The target is a bacterial itaconyl-CoA hydratase.

Target sequence: MNENTPSAEDRPFWYWEDFRDGEVHEFGATAVKADDIVRYASQFDPQPFHVDAAAAERSVFGGLVASGWHTAALAMRMMCDAYLLRSSSMGSPGVEQLKWLRPVRPGDTLRVRMTVIESRELKSKPGVGLVKSRHEVLNQHGEVVMQVDAFGMFGRRP

Starting minibinder: QPTREDFIELAREALEAGDEETAKAMIRTLVEGGYYRAAGPAALKNPSAAYGPEIMRKMRRDLAEVDEMSKEEALEFLDELEEKFREEERR

Every structure and every verdict on binding here comes from a computed prediction, not a measurement.

The first trial is R60->I, in the binder's fourth helix, where the arginine rests against the target's H141 and forms a salt bridge with its E143. Does the mutation raise predicted binding? No, it lowers it, and the starting design stays. The variant has no reliable placement on the target. Isoleucine is shorter and uncharged, so it probably gives up both the arginine's reach and its attraction to the glutamate.

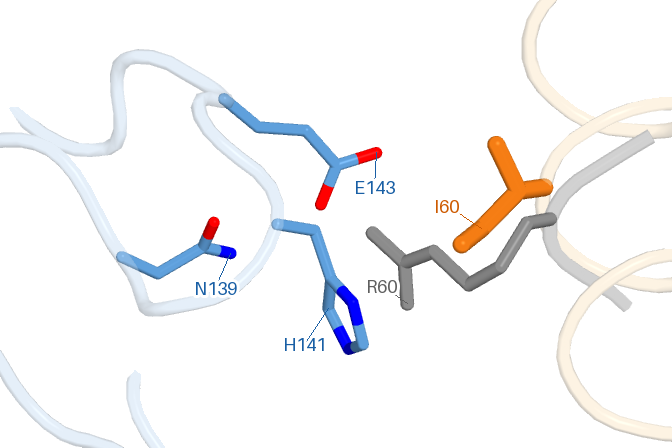
R60->I near target N139, H141 and E143, with the old side chain in gray, the new one in orange and target residues in blue. In every panel, a dashed line is a polar contact in that particular model; only those that persist from model to model count as bonds in the text.

Next comes T3->S + F7->L. The binder's T3, in the opening loop, only grazes target V60, while F7 in the first helix packs against it. Is predicted binding stronger or weaker? Weaker, with no convincing bound arrangement, so both mutations are dropped. Losing the aromatic ring beside V60 is a plausible cause, but the trial cannot separate the two changes.

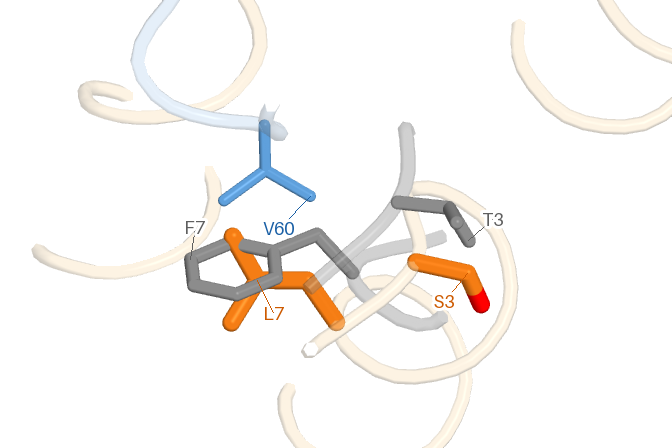
T3->S + F7->L beside target V60.

Q1->M changes the binder's first residue, which brushes the target's P48, F49, A55, R58 and S59. Does it sacrifice binding strength? No, predicted strength is preserved. Methionine settles more closely against target P48, A55 and S59, but extra packing at a potentially mobile chain end may be worth little. Q1 stays.

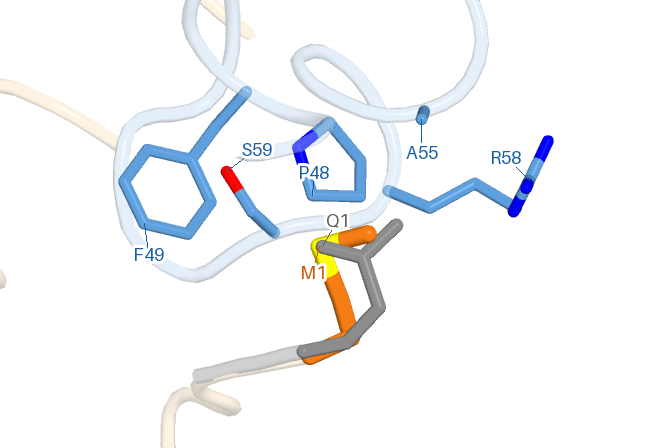
Q1->M among target P48, F49, A55, R58 and S59.

In the binder's second helix, E32 lies against target R105 and forms a salt bridge with it. What happens to binding with E32->K? It is predicted to fall sharply, and the mutation is discarded. No dependable complex emerges, likely because an attractive pair of charges has become two positive side chains facing each other.

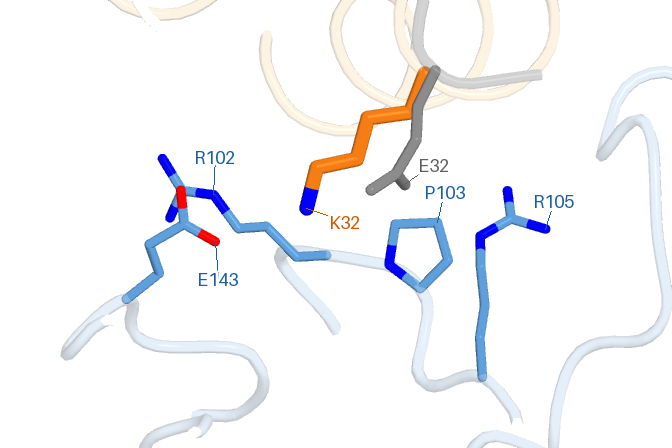
E32->K with target R102, P103, R105 and E143.

F7->Y + Y36->V alters two binder aromatics: F7, which touches target V60, and Y36 in the second helix, which leans on target R105. Good idea or bad idea for binding? Good idea: predicted affinity rises, and this becomes the best design so far. Y7 keeps the V60 contact, and V36 touches target G62 as well as R105, although binder R37 loses a backbone hydrogen bond to G62. The compact valine may fit better against this loop, but either mutation could account for the gain.

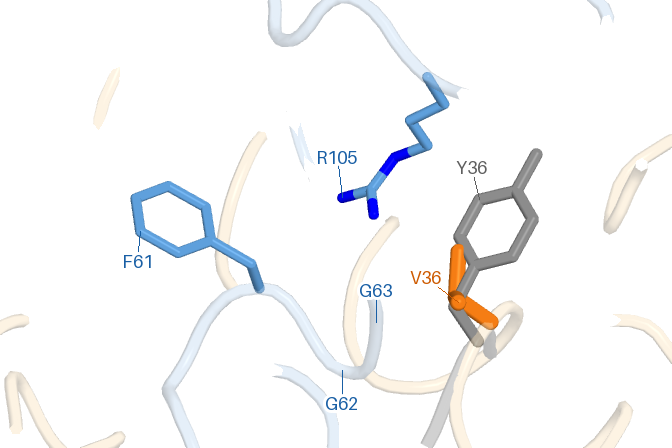
Y36->V beside target F61, G62, G63 and R105.

Y7->I replaces that new tyrosine, which sits against target V60, with a branched aliphatic side chain. How does it fare against the best design so far? Far worse in the prediction, with no trustworthy docked position, so Y7 stays. Phenylalanine and tyrosine both serve here, whereas the variants carrying leucine or isoleucine lose ground, suggesting that this spot needs a broad ring as well as hydrophobicity.

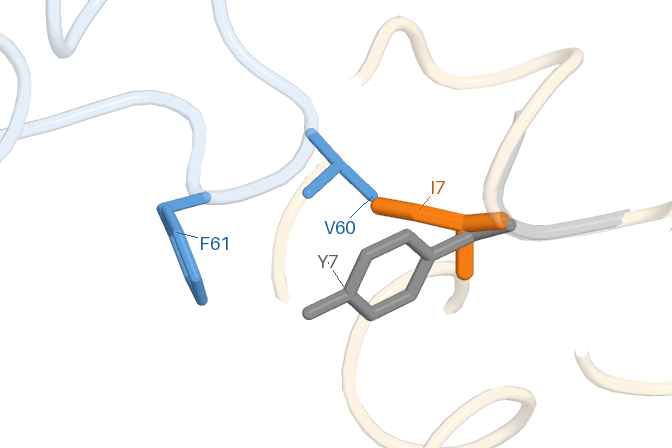
Y7->I laid onto the earlier design's pose, near target V60 and F61.

E32->D shortens the binder's salt-bridge partner for target R105 by one carbon. Does it raise predicted binding? It does, by a large margin, and D32 is carried forward. Aspartate keeps the salt bridge, while its packing shifts from R105 to target P103. Taken with the lysine result, this suggests that the site wants a negative charge, ideally held close to the binder's helix.

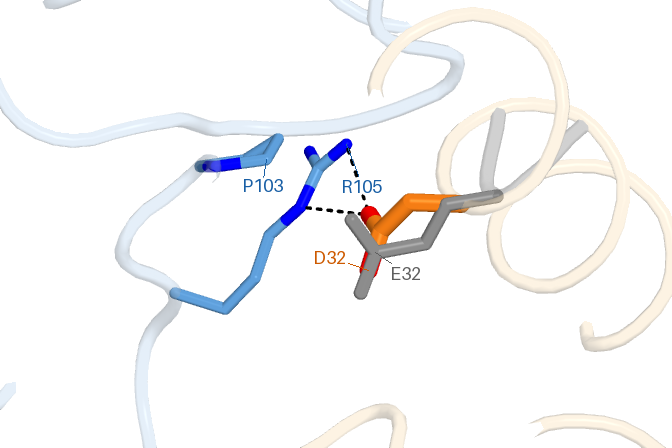
E32->D with target P103 and R105.

L63->Q puts a polar group into the binder's fourth helix, where leucine makes only glancing contact with target R102 and E143. Stronger or weaker? Binding is predicted to be weaker, and L63 is kept. Glutamine gains a hydrogen bond to R102, but binder R37 loses its packing against target G62, as does binder L44 against target A53. The new bond apparently does not pay for the poorer fit elsewhere.

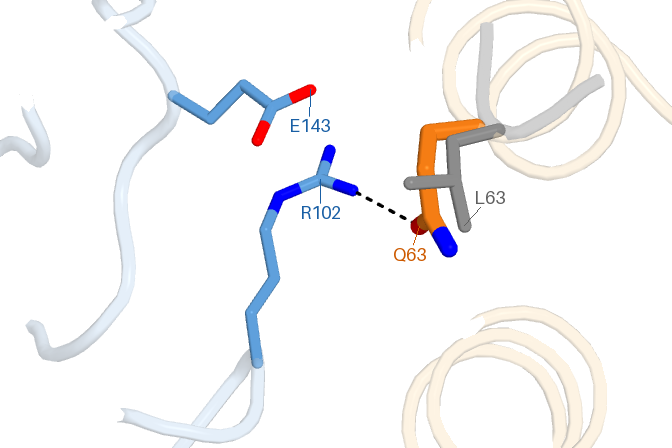
L63->Q near target R102 and E143.

The binder's L44 sits in the loop after the second helix and touches target A53. Does L44->Y sacrifice binding strength? No, predicted strength improves, and Y44 joins the best design so far. Tyrosine holds on to A53 and also reaches target A34 and L64. Its larger ring probably covers this small hydrophobic patch more fully than leucine can.

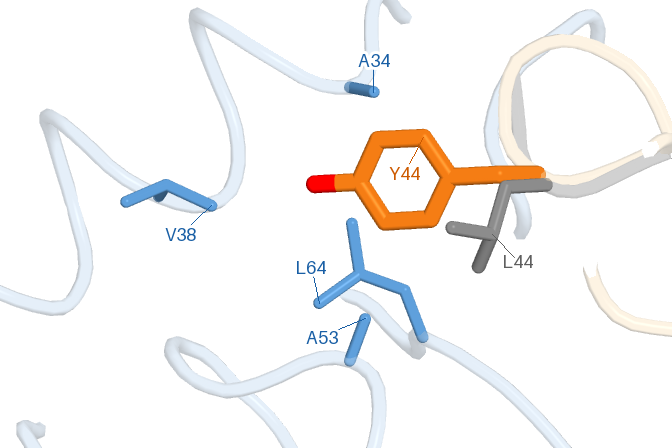
L44->Y among target A34, V38, A53 and L64.

Back in the binder's opening loop, P2 nestles against target F49 and V60 and makes a backbone-to-backbone hydrogen bond with V60. What happens with P2->L? Predicted binding decreases, so the proline stays. Leucine only skims V60, binder T29 and L30 lose their hold on it, and T29 also parts from target P103. Proline's rigid ring may shape the loop in a way that helps seat the second helix too.

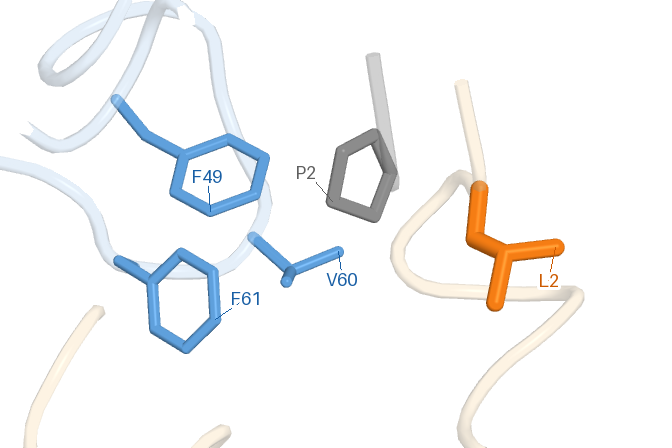
P2->L beside target F49, V60 and F61.

V36->D places an acid where the binder's valine meets target G62 and R105. Good idea or bad idea? Bad idea: predicted binding drops steeply, no clear binding mode remains, and V36 is retained. An aspartate near an arginine sounds attractive, but both tyrosine and valine offer nonpolar surface here. Pressing a charge against the target's glycine loop may cost more in lost hydration than R105 can repay.

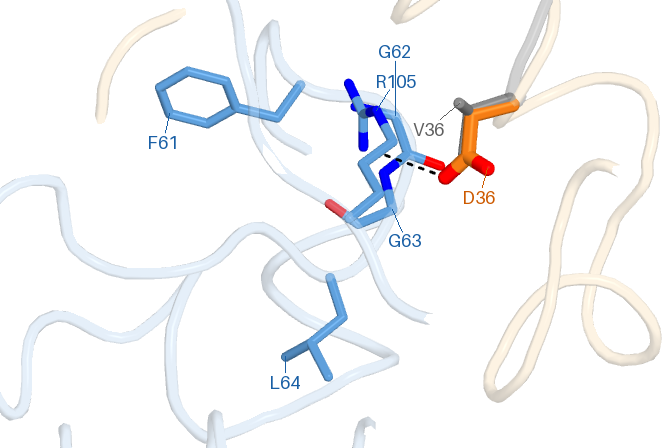
V36->D with target F61, G62, G63, L64 and R105.

A25->L enlarges a small residue in the binder's second helix that touches target L101. How does it compare with the best design so far? It is predicted to fare worse, and alanine stays. Leucine still touches L101, and binder Q1 gains a hydrogen bond to the backbone of target A55, but binder T29 loses contact with target P103. The added bulk may nudge the helix out of its close fit.

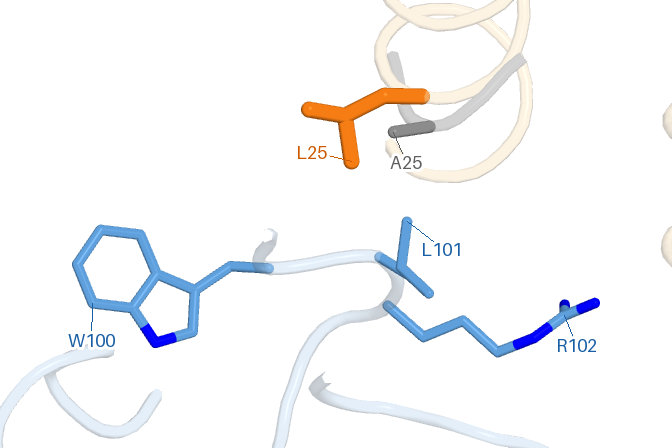
A25->L beside target W100, L101 and R102.

L30->N + N46->R changes two separate binder sites: L30 in the second helix, against target V60, and N46 in the following loop, against target G107. Does the pair raise predicted binding? No, it lowers it greatly, and neither mutation is kept. The bound position is too uncertain to read contacts from. A polar asparagine may suit V60 poorly, or arginine may crowd G107, but neither is tested alone.

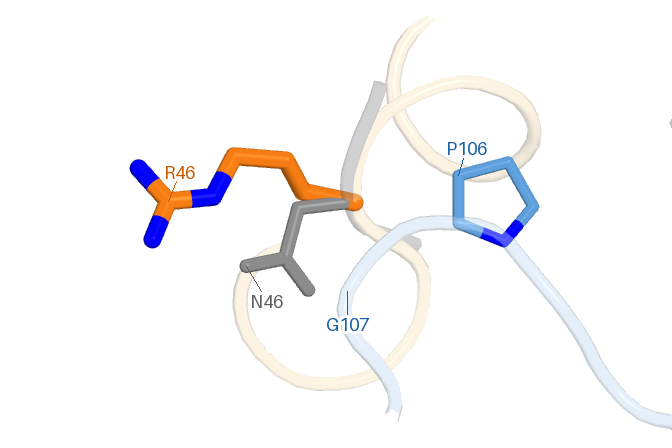
N46->R near target P106 and G107.

N46->E changes only that loop position, putting a negative charge where the asparagine meets target G107. Stronger or weaker? Neither: predicted binding is about equal, and N46 remains. Glutamate makes the same G107 contact, so the asparagine's amide does not seem essential. Whether arginine alone would be tolerated is still open.

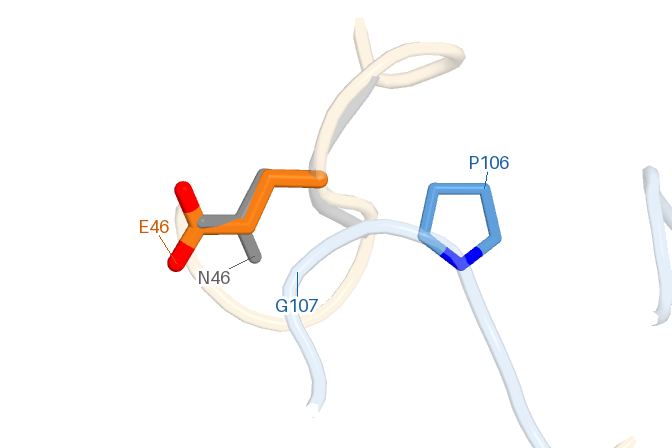
N46->E near target P106 and G107.

In the best design so far, binder R60 still lies against target H141, though without its earlier salt bridge. Does R60->A sacrifice binding strength? Yes, the predicted loss is large, and R60 stays. Alanine makes no lasting contact with the target. Since isoleucine also does worse here, arginine's long reach, perhaps along with its charge, appears to matter.

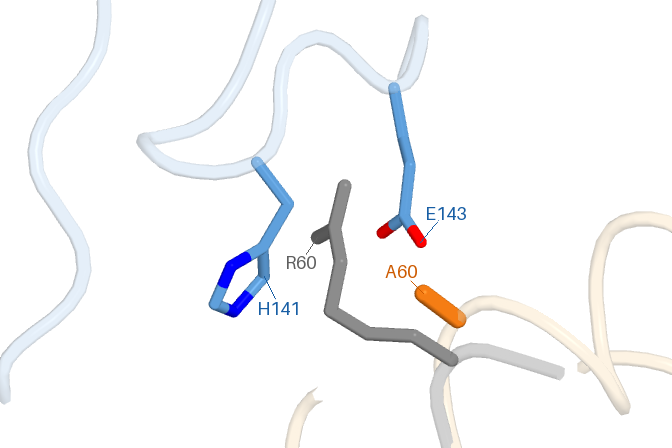
R60->A with target H141 and E143.

The binder's T29, in the second helix, fits against target V60, F61 and P103, while S48 in the third helix just reaches target Q140. What happens with T29->W + S48->L? Predicted binding falls a long way, and both are set aside. W29 keeps F61 and P103 but trades V60 for target R102, L48 presses against Q140, and binder Y7 picks up F61. Meanwhile, binder L30 and N46 lose target V60 and G107, respectively. Tryptophan may be too bulky for this central spot, though L48 could share the blame.

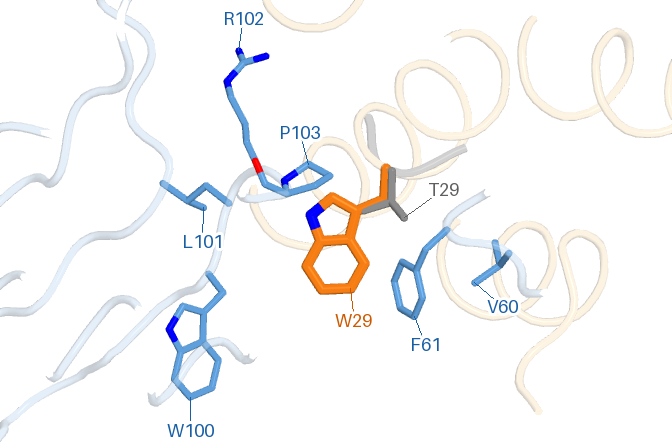
T29->W among target V60, F61, W100, L101, R102 and P103.

P47->F replaces a proline in the binder's third helix that rests on target P106. Good idea or bad idea? Bad idea: predicted binding drops, so P47 is kept. Phenylalanine packs against target R105 and makes a backbone hydrogen bond with P106, and binder S48 gains a hydrogen bond to target Q140, but binder M56 comes away from target H141. The contacts alone do not explain the drop, and proline's rigidity may be what is missed.

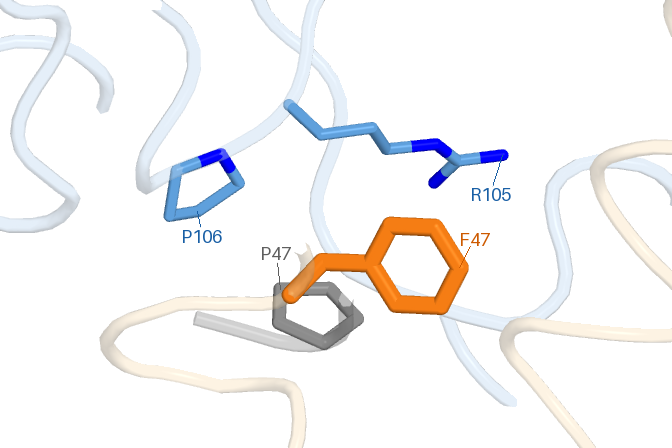
P47->F beside target R105 and P106.

The best design overall carries F7->Y + E32->D + Y36->V + L44->Y. It is predicted to bind far better than the starting design, and its interface is modelled with confidence.

Final sequence: QPTREDYIELAREALEAGDEETAKAMIRTLVDGGYVRAAGPAAYKNPSAAYGPEIMRKMRRDLAEVDEMSKEEALEFLDELEEKFREEERR

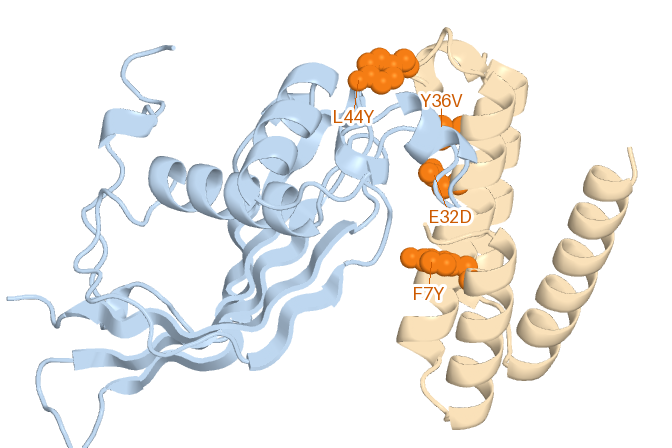
The final complex, with the target in pale blue, the binder in pale orange and the side chains that differ from the start as orange spheres.

The predictions favor a binder that grips two target loops. Around target V60 and F61, they favor a proline at binder position 2, an aromatic ring at 7 and, on the less direct evidence of paired mutations, a modest threonine at 29 and a hydrophobic leucine at 30. Along the target's L101 to G107, they favor a small residue at binder position 25, a proline at 47 and above all a short acid at 32 to pair with target R105. Binder V36 spans the two loops with uncharged packing. To either side, a tyrosine at binder position 44 covers target A34, A53 and L64, and a long arginine at 60 reaches target H141.

The predictions disfavor a positive charge at binder position 32, an acid at 36, aliphatic replacements at 7, shorter side chains at 60, glutamine at 63, and extra bulk at 25 and probably 29. They also give little reason to chase a new hydrogen bond when it comes at the expense of packing elsewhere in the interface.